A tryptophan, set in a strand among methionine and phenylalanine side chains, marked the binding site on the target, an MmcQ/YjbR family DNA-binding protein from Pseudomonadota. Lysines, glutamines and an arginine gave the same site a polar side. The binder was a helical minibinder of 79 residues. All structures and effects described here were computed, with each outcome judged from a modelled interface and none measured in an assay.

Target sequence: MSIVDDIKDRANQYADVEQGQSCSQTSFKTNKKAFLFIGEQGGRHKAMFKLSASKAEAIELAKAEPKNYQAGSGAWVTARFSDEEPMPTKRWQIWLEESYSLSAKK

Starting binder sequence: VRAKFLKVLRAIRNLTPDQQRFYESELYKLWRKYEREMEAVKGSSKKERREVEEHMLDMLALVETMVQNQLTENRAAAQ

Folding the sequences together gives this model.
Amino acid sequence: MSIVDDIKDRANQYADVEQGQSCSQTSFKTNKKAFLFIGEQGGRHKAMFKLSASKAEAIELAKAEPKNYQAGSGAWVTARFSDEEPMPTKRWQIWLEESYSLSAKK
Amino acid sequence: VRAKFLKVLRAIRNLTPDQQRFYESELYKLWRKYEREMEAVKGSSKKERREVEEHMLDMLALVETMVQNQLTENRAAAQ
């Protein structure tokens, strides 16, 4: 079972989640707001998360590991990884939970 | 909202022609939806109108992120 399957499975376990396709990626939405995009780009898996509390961590990761993390001025942060070099499990779990919580509000 | 839309449109111009066509199409679909939603809340409270605007800003930020991701991949491929 790949890390992509693990992330998708966890996303589907949240309440009121709608899965779809957007921009050649699998999208996950709650309250009509997206909280995860996951797919393939450049021969690797790519996941996008909406962050607030973890945004500072993501900015530092983008500096330290610019091939693996990309963070702009907005809330969306991108992680690139593979089955051979995955995101740390605790990190994607925390980021996914945060992203879901932001979209589930109101 | 218009200023952010134009910023994203400018960023799209750094992509390949095929990528520009794709992201411009997605961006203009968002703009048309935003126009419809704003018309629907034209007579509504300031809060309701602000919520439509904030959602559009969130969607524009998402497209901008996708465009920057694509640009990163294009630059890596050129290396």

The starting design made most of its contacts through helix 3. Its L62, T65 and M66 covered the target's F37, M48 and W76, while M66 and the helix 2 residue F22 met the target's C23. On either side, binder D58 and E73 formed salt bridges with target K50 and R80, respectively. Binder N69 made hydrogen bonds to target T78 and, through the backbone, to R80, and binder Q68 and T72 were hydrogen-bonded to target Q70. Each mutant was made from the best design so far, called the template, and compared with it.

Replacing E with H at position 73 of the binder weakened predicted binding. The glutamate had rested against the target's Q41 and paired with R80, whereas the mutant could not be placed on the target with confidence. Histidine carries no negative charge, so loss of the salt bridge was a plausible cause.

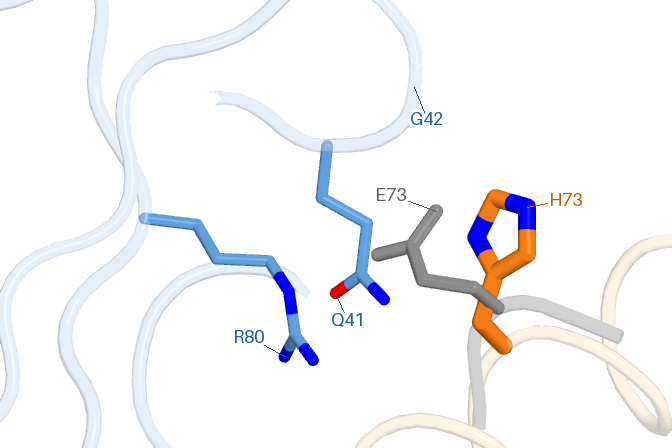
E to H at position 73, with the old side chain in gray, the new one in orange, and target residues Q41, G42 and R80 in blue. The close-ups each come from a single predicted structure, whose polar contacts are dashed; the discussion ignores those that don't recur across predictions.

With M to I at position 66, predicted binding was weaker. Isoleucine touched the target's C23, F37 and M48, just as methionine had. Elsewhere, binder Y23 gained a contact with C23, and binder H55 a hydrogen bond to the backbone of target K32. These contacts did not explain the decline, although a stiff, β-branched side chain may have fitted the surface less well than flexible methionine.

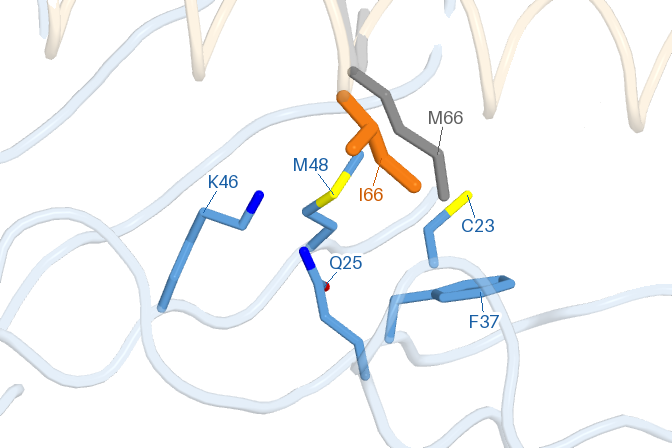
M to I at position 66, among target residues C23, Q25, F37, K46 and M48.

Q to S at position 68 left predicted binding about the same. The glutamine had made a backbone hydrogen bond to the target's Q70, and serine also bonded to that residue, which suggested that the long side chain was dispensable. Without a gain, the replacement was not carried forward.

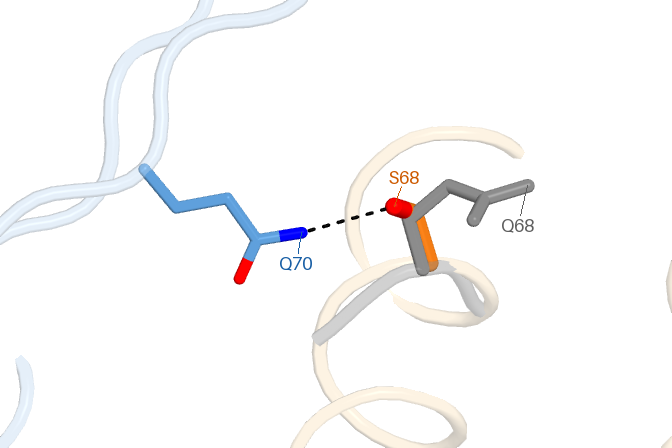
Q to S at position 68, beside target residue Q70.

The mutant carrying E to Y at position 73 was predicted to bind more weakly. The glutamate's contacts with target Q41 and R80 gave way to a complex too uncertain to interpret. Like histidine, tyrosine put a ring in place of a carboxylate, which again pointed to the value of a negative charge opposite the arginine.

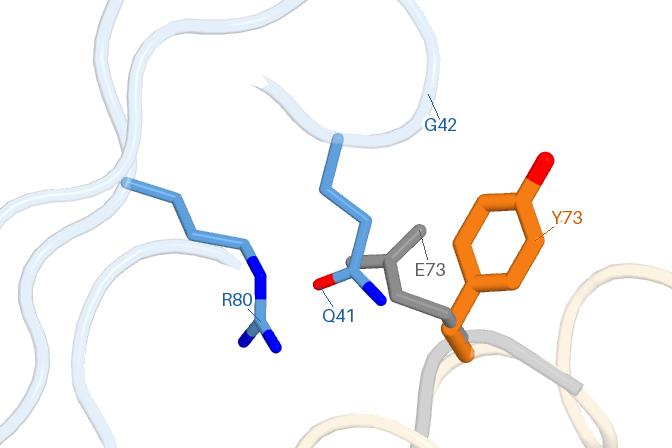
E to Y at position 73, with target residues Q41, G42 and R80.

N to R at position 69 made predicted binding far weaker. Asparagine had lain against the target's T78 and hydrogen-bonded to it, besides making a backbone hydrogen bond to R80. No reliable arrangement emerged for the mutant. A long, positive side chain would probably have been hard to house there, close to the target's own positive K46 and R80.

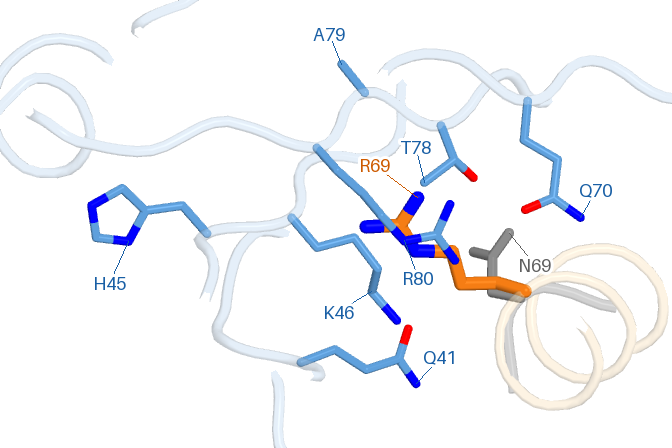
N to R at position 69, with the mutant laid onto the template's pose near target residues including K46, Q70, T78 and R80.

After F to V at position 22, predicted binding was essentially unchanged. The phenyl ring had leaned on the target's C23, while the shorter valine made no lasting contact with the target. This contact from helix 2 therefore seemed to contribute little.

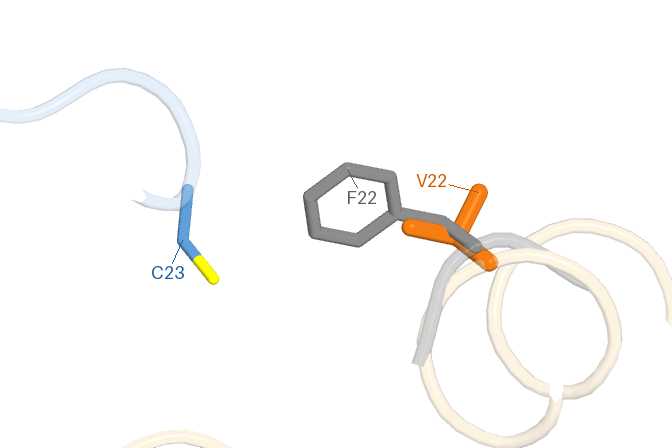
F to V at position 22, shown with target residue C23.

E to D at position 73 made no appreciable difference to predicted binding. Aspartate kept the contact with target Q41 and the salt bridge with R80, and it added a salt bridge with K46. Set beside the histidine and tyrosine mutants, this suggested that the charge mattered more than the length of the side chain. The extra pairing brought no evident benefit, and the template kept its glutamate.

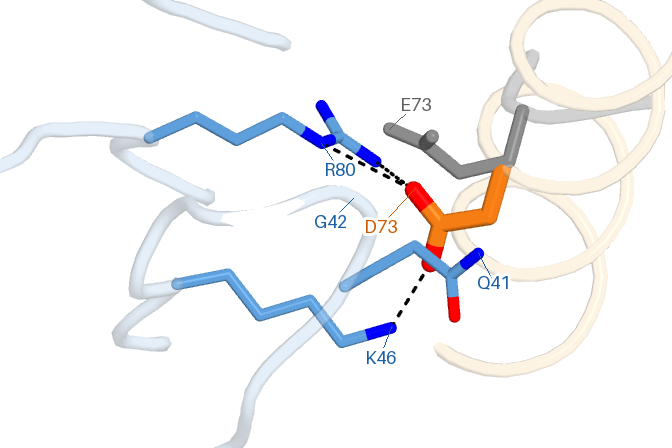
E to D at position 73, with target residues Q41, G42, K46 and R80.

Changing F to W at position 22 gave predicted binding on a par with the template. The indole sat against the target's C23, as the phenyl ring had, and its larger surface found no further partner.

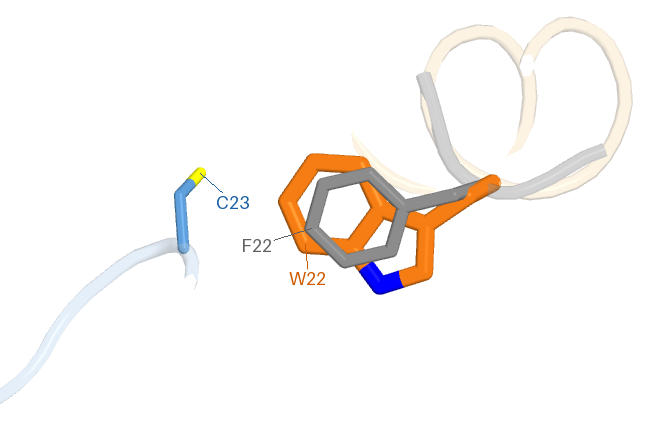
F to W at position 22, shown with target residue C23.

With T to S at position 65, predicted binding held steady. Threonine had touched the target's M48 and W76, whereas serine, lacking the methyl group, kept only W76. The lost contact was apparently minor, perhaps because binder M66 also covered M48.

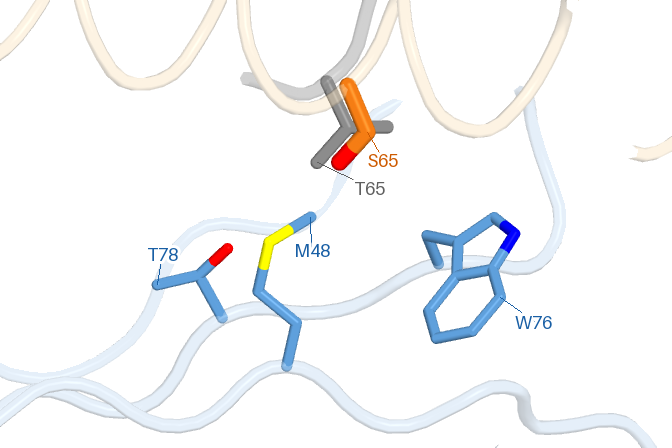
T to S at position 65, near target residues M48, W76 and T78.

The replacement of Q with M at position 68 was neutral for predicted binding. The backbone hydrogen bond to target Q70 persisted even though the side chain had become nonpolar. Since glutamine, serine and methionine served about equally, the position appeared to ask little of its side chain.

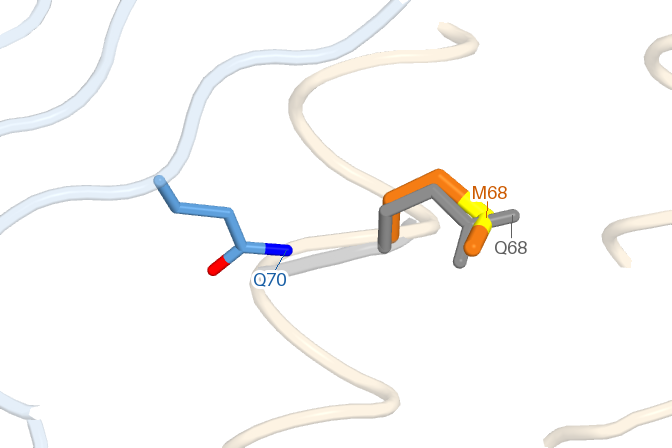
Q to M at position 68, beside target residue Q70.

N to S at position 69 led to weaker predicted binding. Asparagine had engaged the target's T78 and R80, but the serine mutant had no dependable placement from which to read contacts. Serine can form hydrogen bonds, yet it has less reach and no amide. With both a longer and a shorter residue faring worse, the size and bonding geometry of asparagine seemed well matched to this spot.

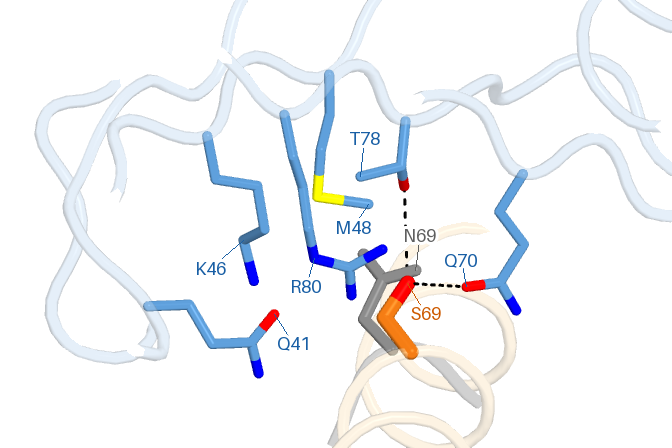
N to S at position 69, among target residues Q41, K46, M48, Q70, T78 and R80.

H to N at position 55 strengthened predicted binding. Histidine had only grazed the target's loop residue K32, whereas asparagine formed a hydrogen bond to its backbone. Binder L62 also picked up a contact with target M48. The compact amide may have suited the loop better than the ring did, though the bond alone was no guarantee, since H55 had made one in the position 66 mutant. This design became the template.

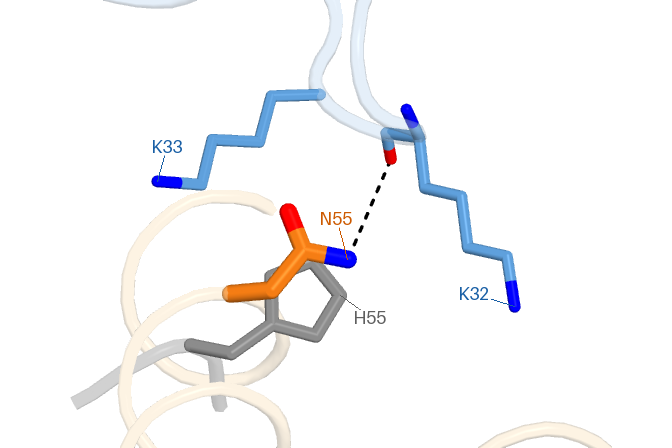
H to N at position 55, near target residues K32 and K33.

On the new template, E to R at position 24 left predicted binding much as it was. Neither side chain held a contact with the target from this helix 2 position, which was probably why even a reversal of charge was tolerated. The glutamate stayed.

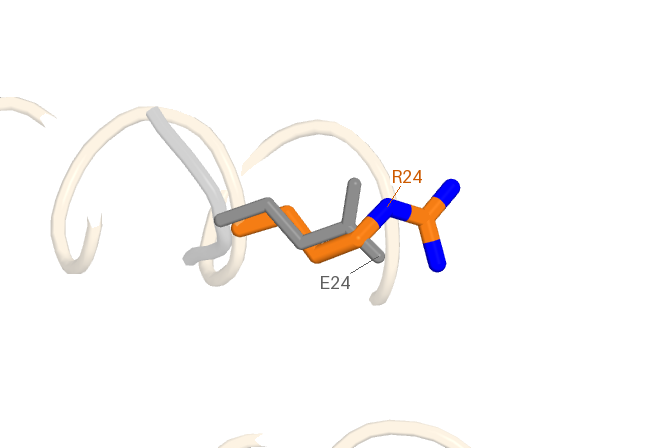
E to R at position 24, with no target residue near enough to be drawn.

With L to A at position 62, predicted binding was far stronger. Leucine had touched the target's F37, M48 and W76, and alanine kept both aromatic partners while giving up M48. New contacts appeared on either side, between binder M59 and target F37 and between binder N69 and target K46. A reasonable inference was that leucine had been too bulky, and that a lone methyl group let the helix settle more snugly over the aromatic rings. The mutant, carrying both N55 and A62, became the template.

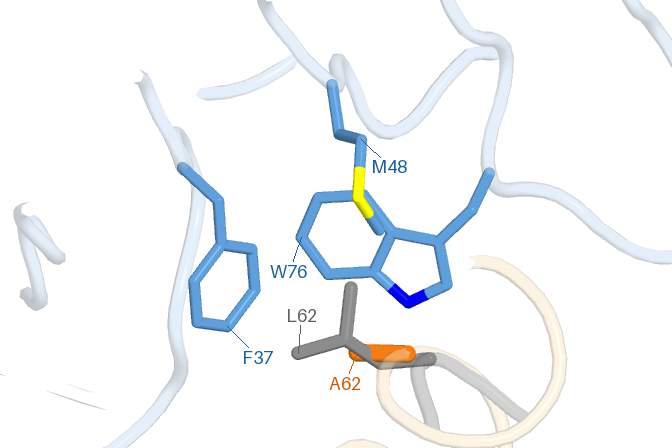
L to A at position 62, facing target residues F37, M48 and W76.

E to P at position 73 greatly weakened predicted binding. Proline retained neither the contact with target Q41 nor the salt bridge with R80. Binder N69 also lost its contact with target K46, and binder T72 its hydrogen bond to target Q70, although binder M66 newly touched target Q25. Proline lacks both the charge and the backbone amide hydrogen that a helix uses, so it may have disturbed its neighbours as well.

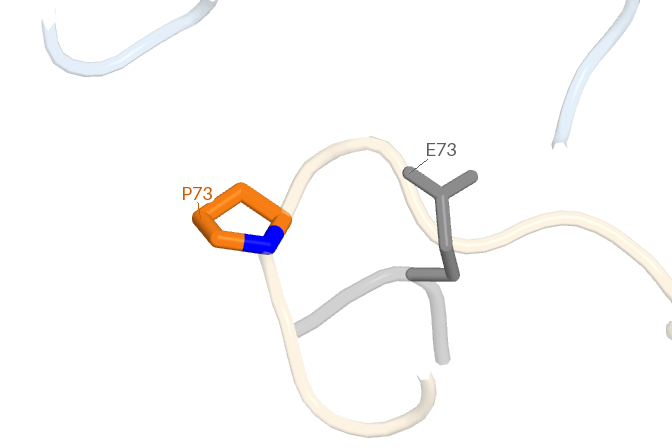
E to P at position 73, with the old binder laid onto the new pose and no target residue near enough to be drawn.

The mutant with F to Y at position 22 had weaker predicted binding. Tyrosine kept the ring's contact with target C23 and added hydrogen bonds to S24, including its backbone. The contacts did not account for the result. Because valine and tryptophan had been tolerated, albeit on the starting template, the hydroxyl was a likelier cause than size. A polar group must shed water to bond at an interface, and the exchange does not always pay.

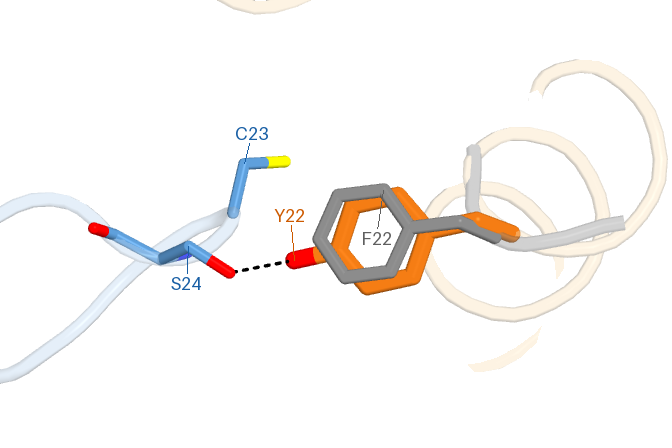
F to Y at position 22, near target residues C23 and S24.

After M to P at position 59, predicted binding was much weaker. Methionine had lain against the target's F37, whereas proline had no stable contact with the target. A close approach of like charges, binder K33 and target K29, also disappeared, but any relief was evidently outweighed. Lost packing and a distorted helix 3 were both plausible causes, and this mutant could not separate them.

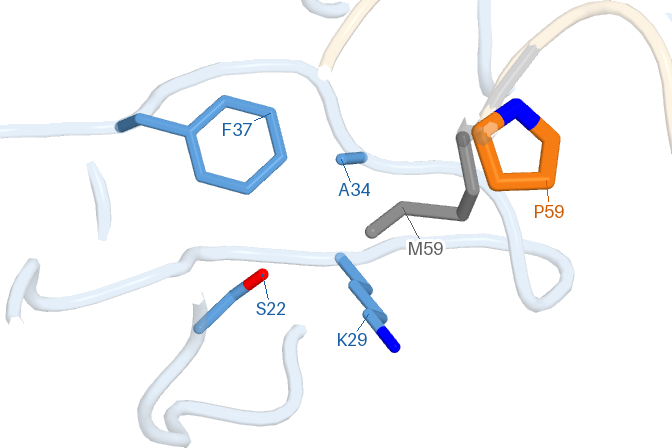
M to P at position 59, with target residues S22, K29, A34 and F37.

E to K at position 73 weakened predicted binding by a large margin. Lysine still touched the target's Q41, but the salt bridge with R80 was gone. Binder N69 lost its backbone hydrogen bond to R80 and gained a hydrogen bond to target Q70, while binder M66 reached target Q25. Repulsion from the target's R80 and K46 was a likely cause, consistent with aspartate being the only replacement tolerated at this position.

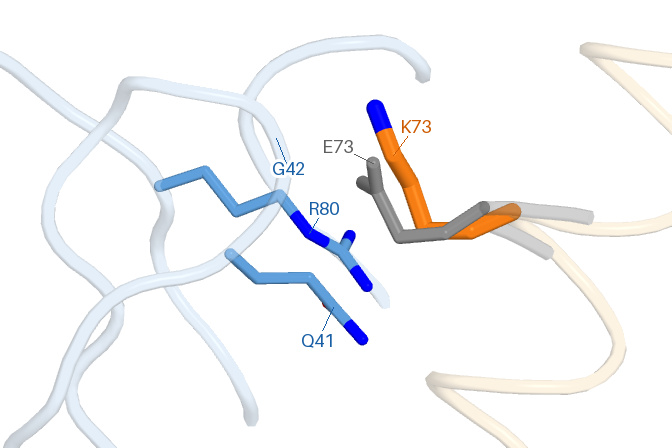
E to K at position 73, with target residues Q41, G42 and R80.

The best design thus carried two replacements, H to N at position 55 and L to A at position 62. Its predicted binding was far stronger than that of the starting design, and its interface was modelled with confidence. In this complex, binder N55 was hydrogen-bonded to the target's K33, next to its earlier partner K32, and binder Y23 and E26 joined F22 around the target's C23.

Final binder sequence: VRAKFLKVLRAIRNLTPDQQRFYESELYKLWRKYEREMEAVKGSSKKERREVEENMLDMLAAVETMVQNQLTENRAAAQ

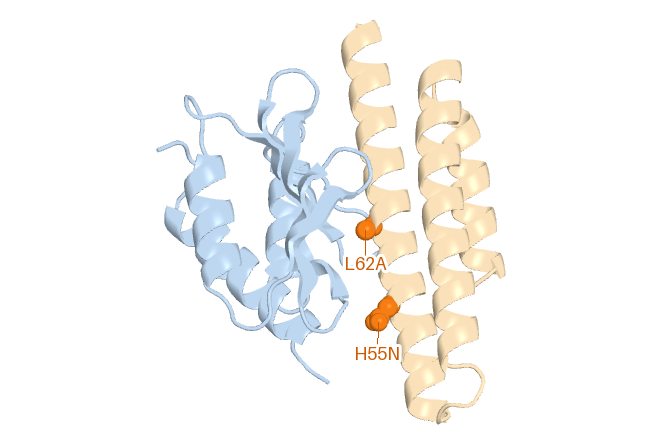
The whole final complex, with the target in pale blue, the binder in pale orange, and the side chains that differ from the start, N55 and A62, as orange spheres.

The predictions favored a binder whose helix 3 fitted closely over the target's F37, M48 and W76, with a small alanine at position 62 flanked by methionines at 59 and 66. Around that nonpolar centre they favored asparagine at 55, facing target K32 and K33, asparagine at 69, facing target T78, and either glutamate or aspartate at 73, opposite target R80. Binder D58 and T72 supplied further polar contacts, though neither was varied. There was some freedom at positions 24, 65 and 68, and position 22 accepted valine or tryptophan. The predictions argued against proline at 59 or 73, a neutral or positive residue at 73, arginine or serine at 69, isoleucine at 66, tyrosine at 22, and the bulk of leucine at 62.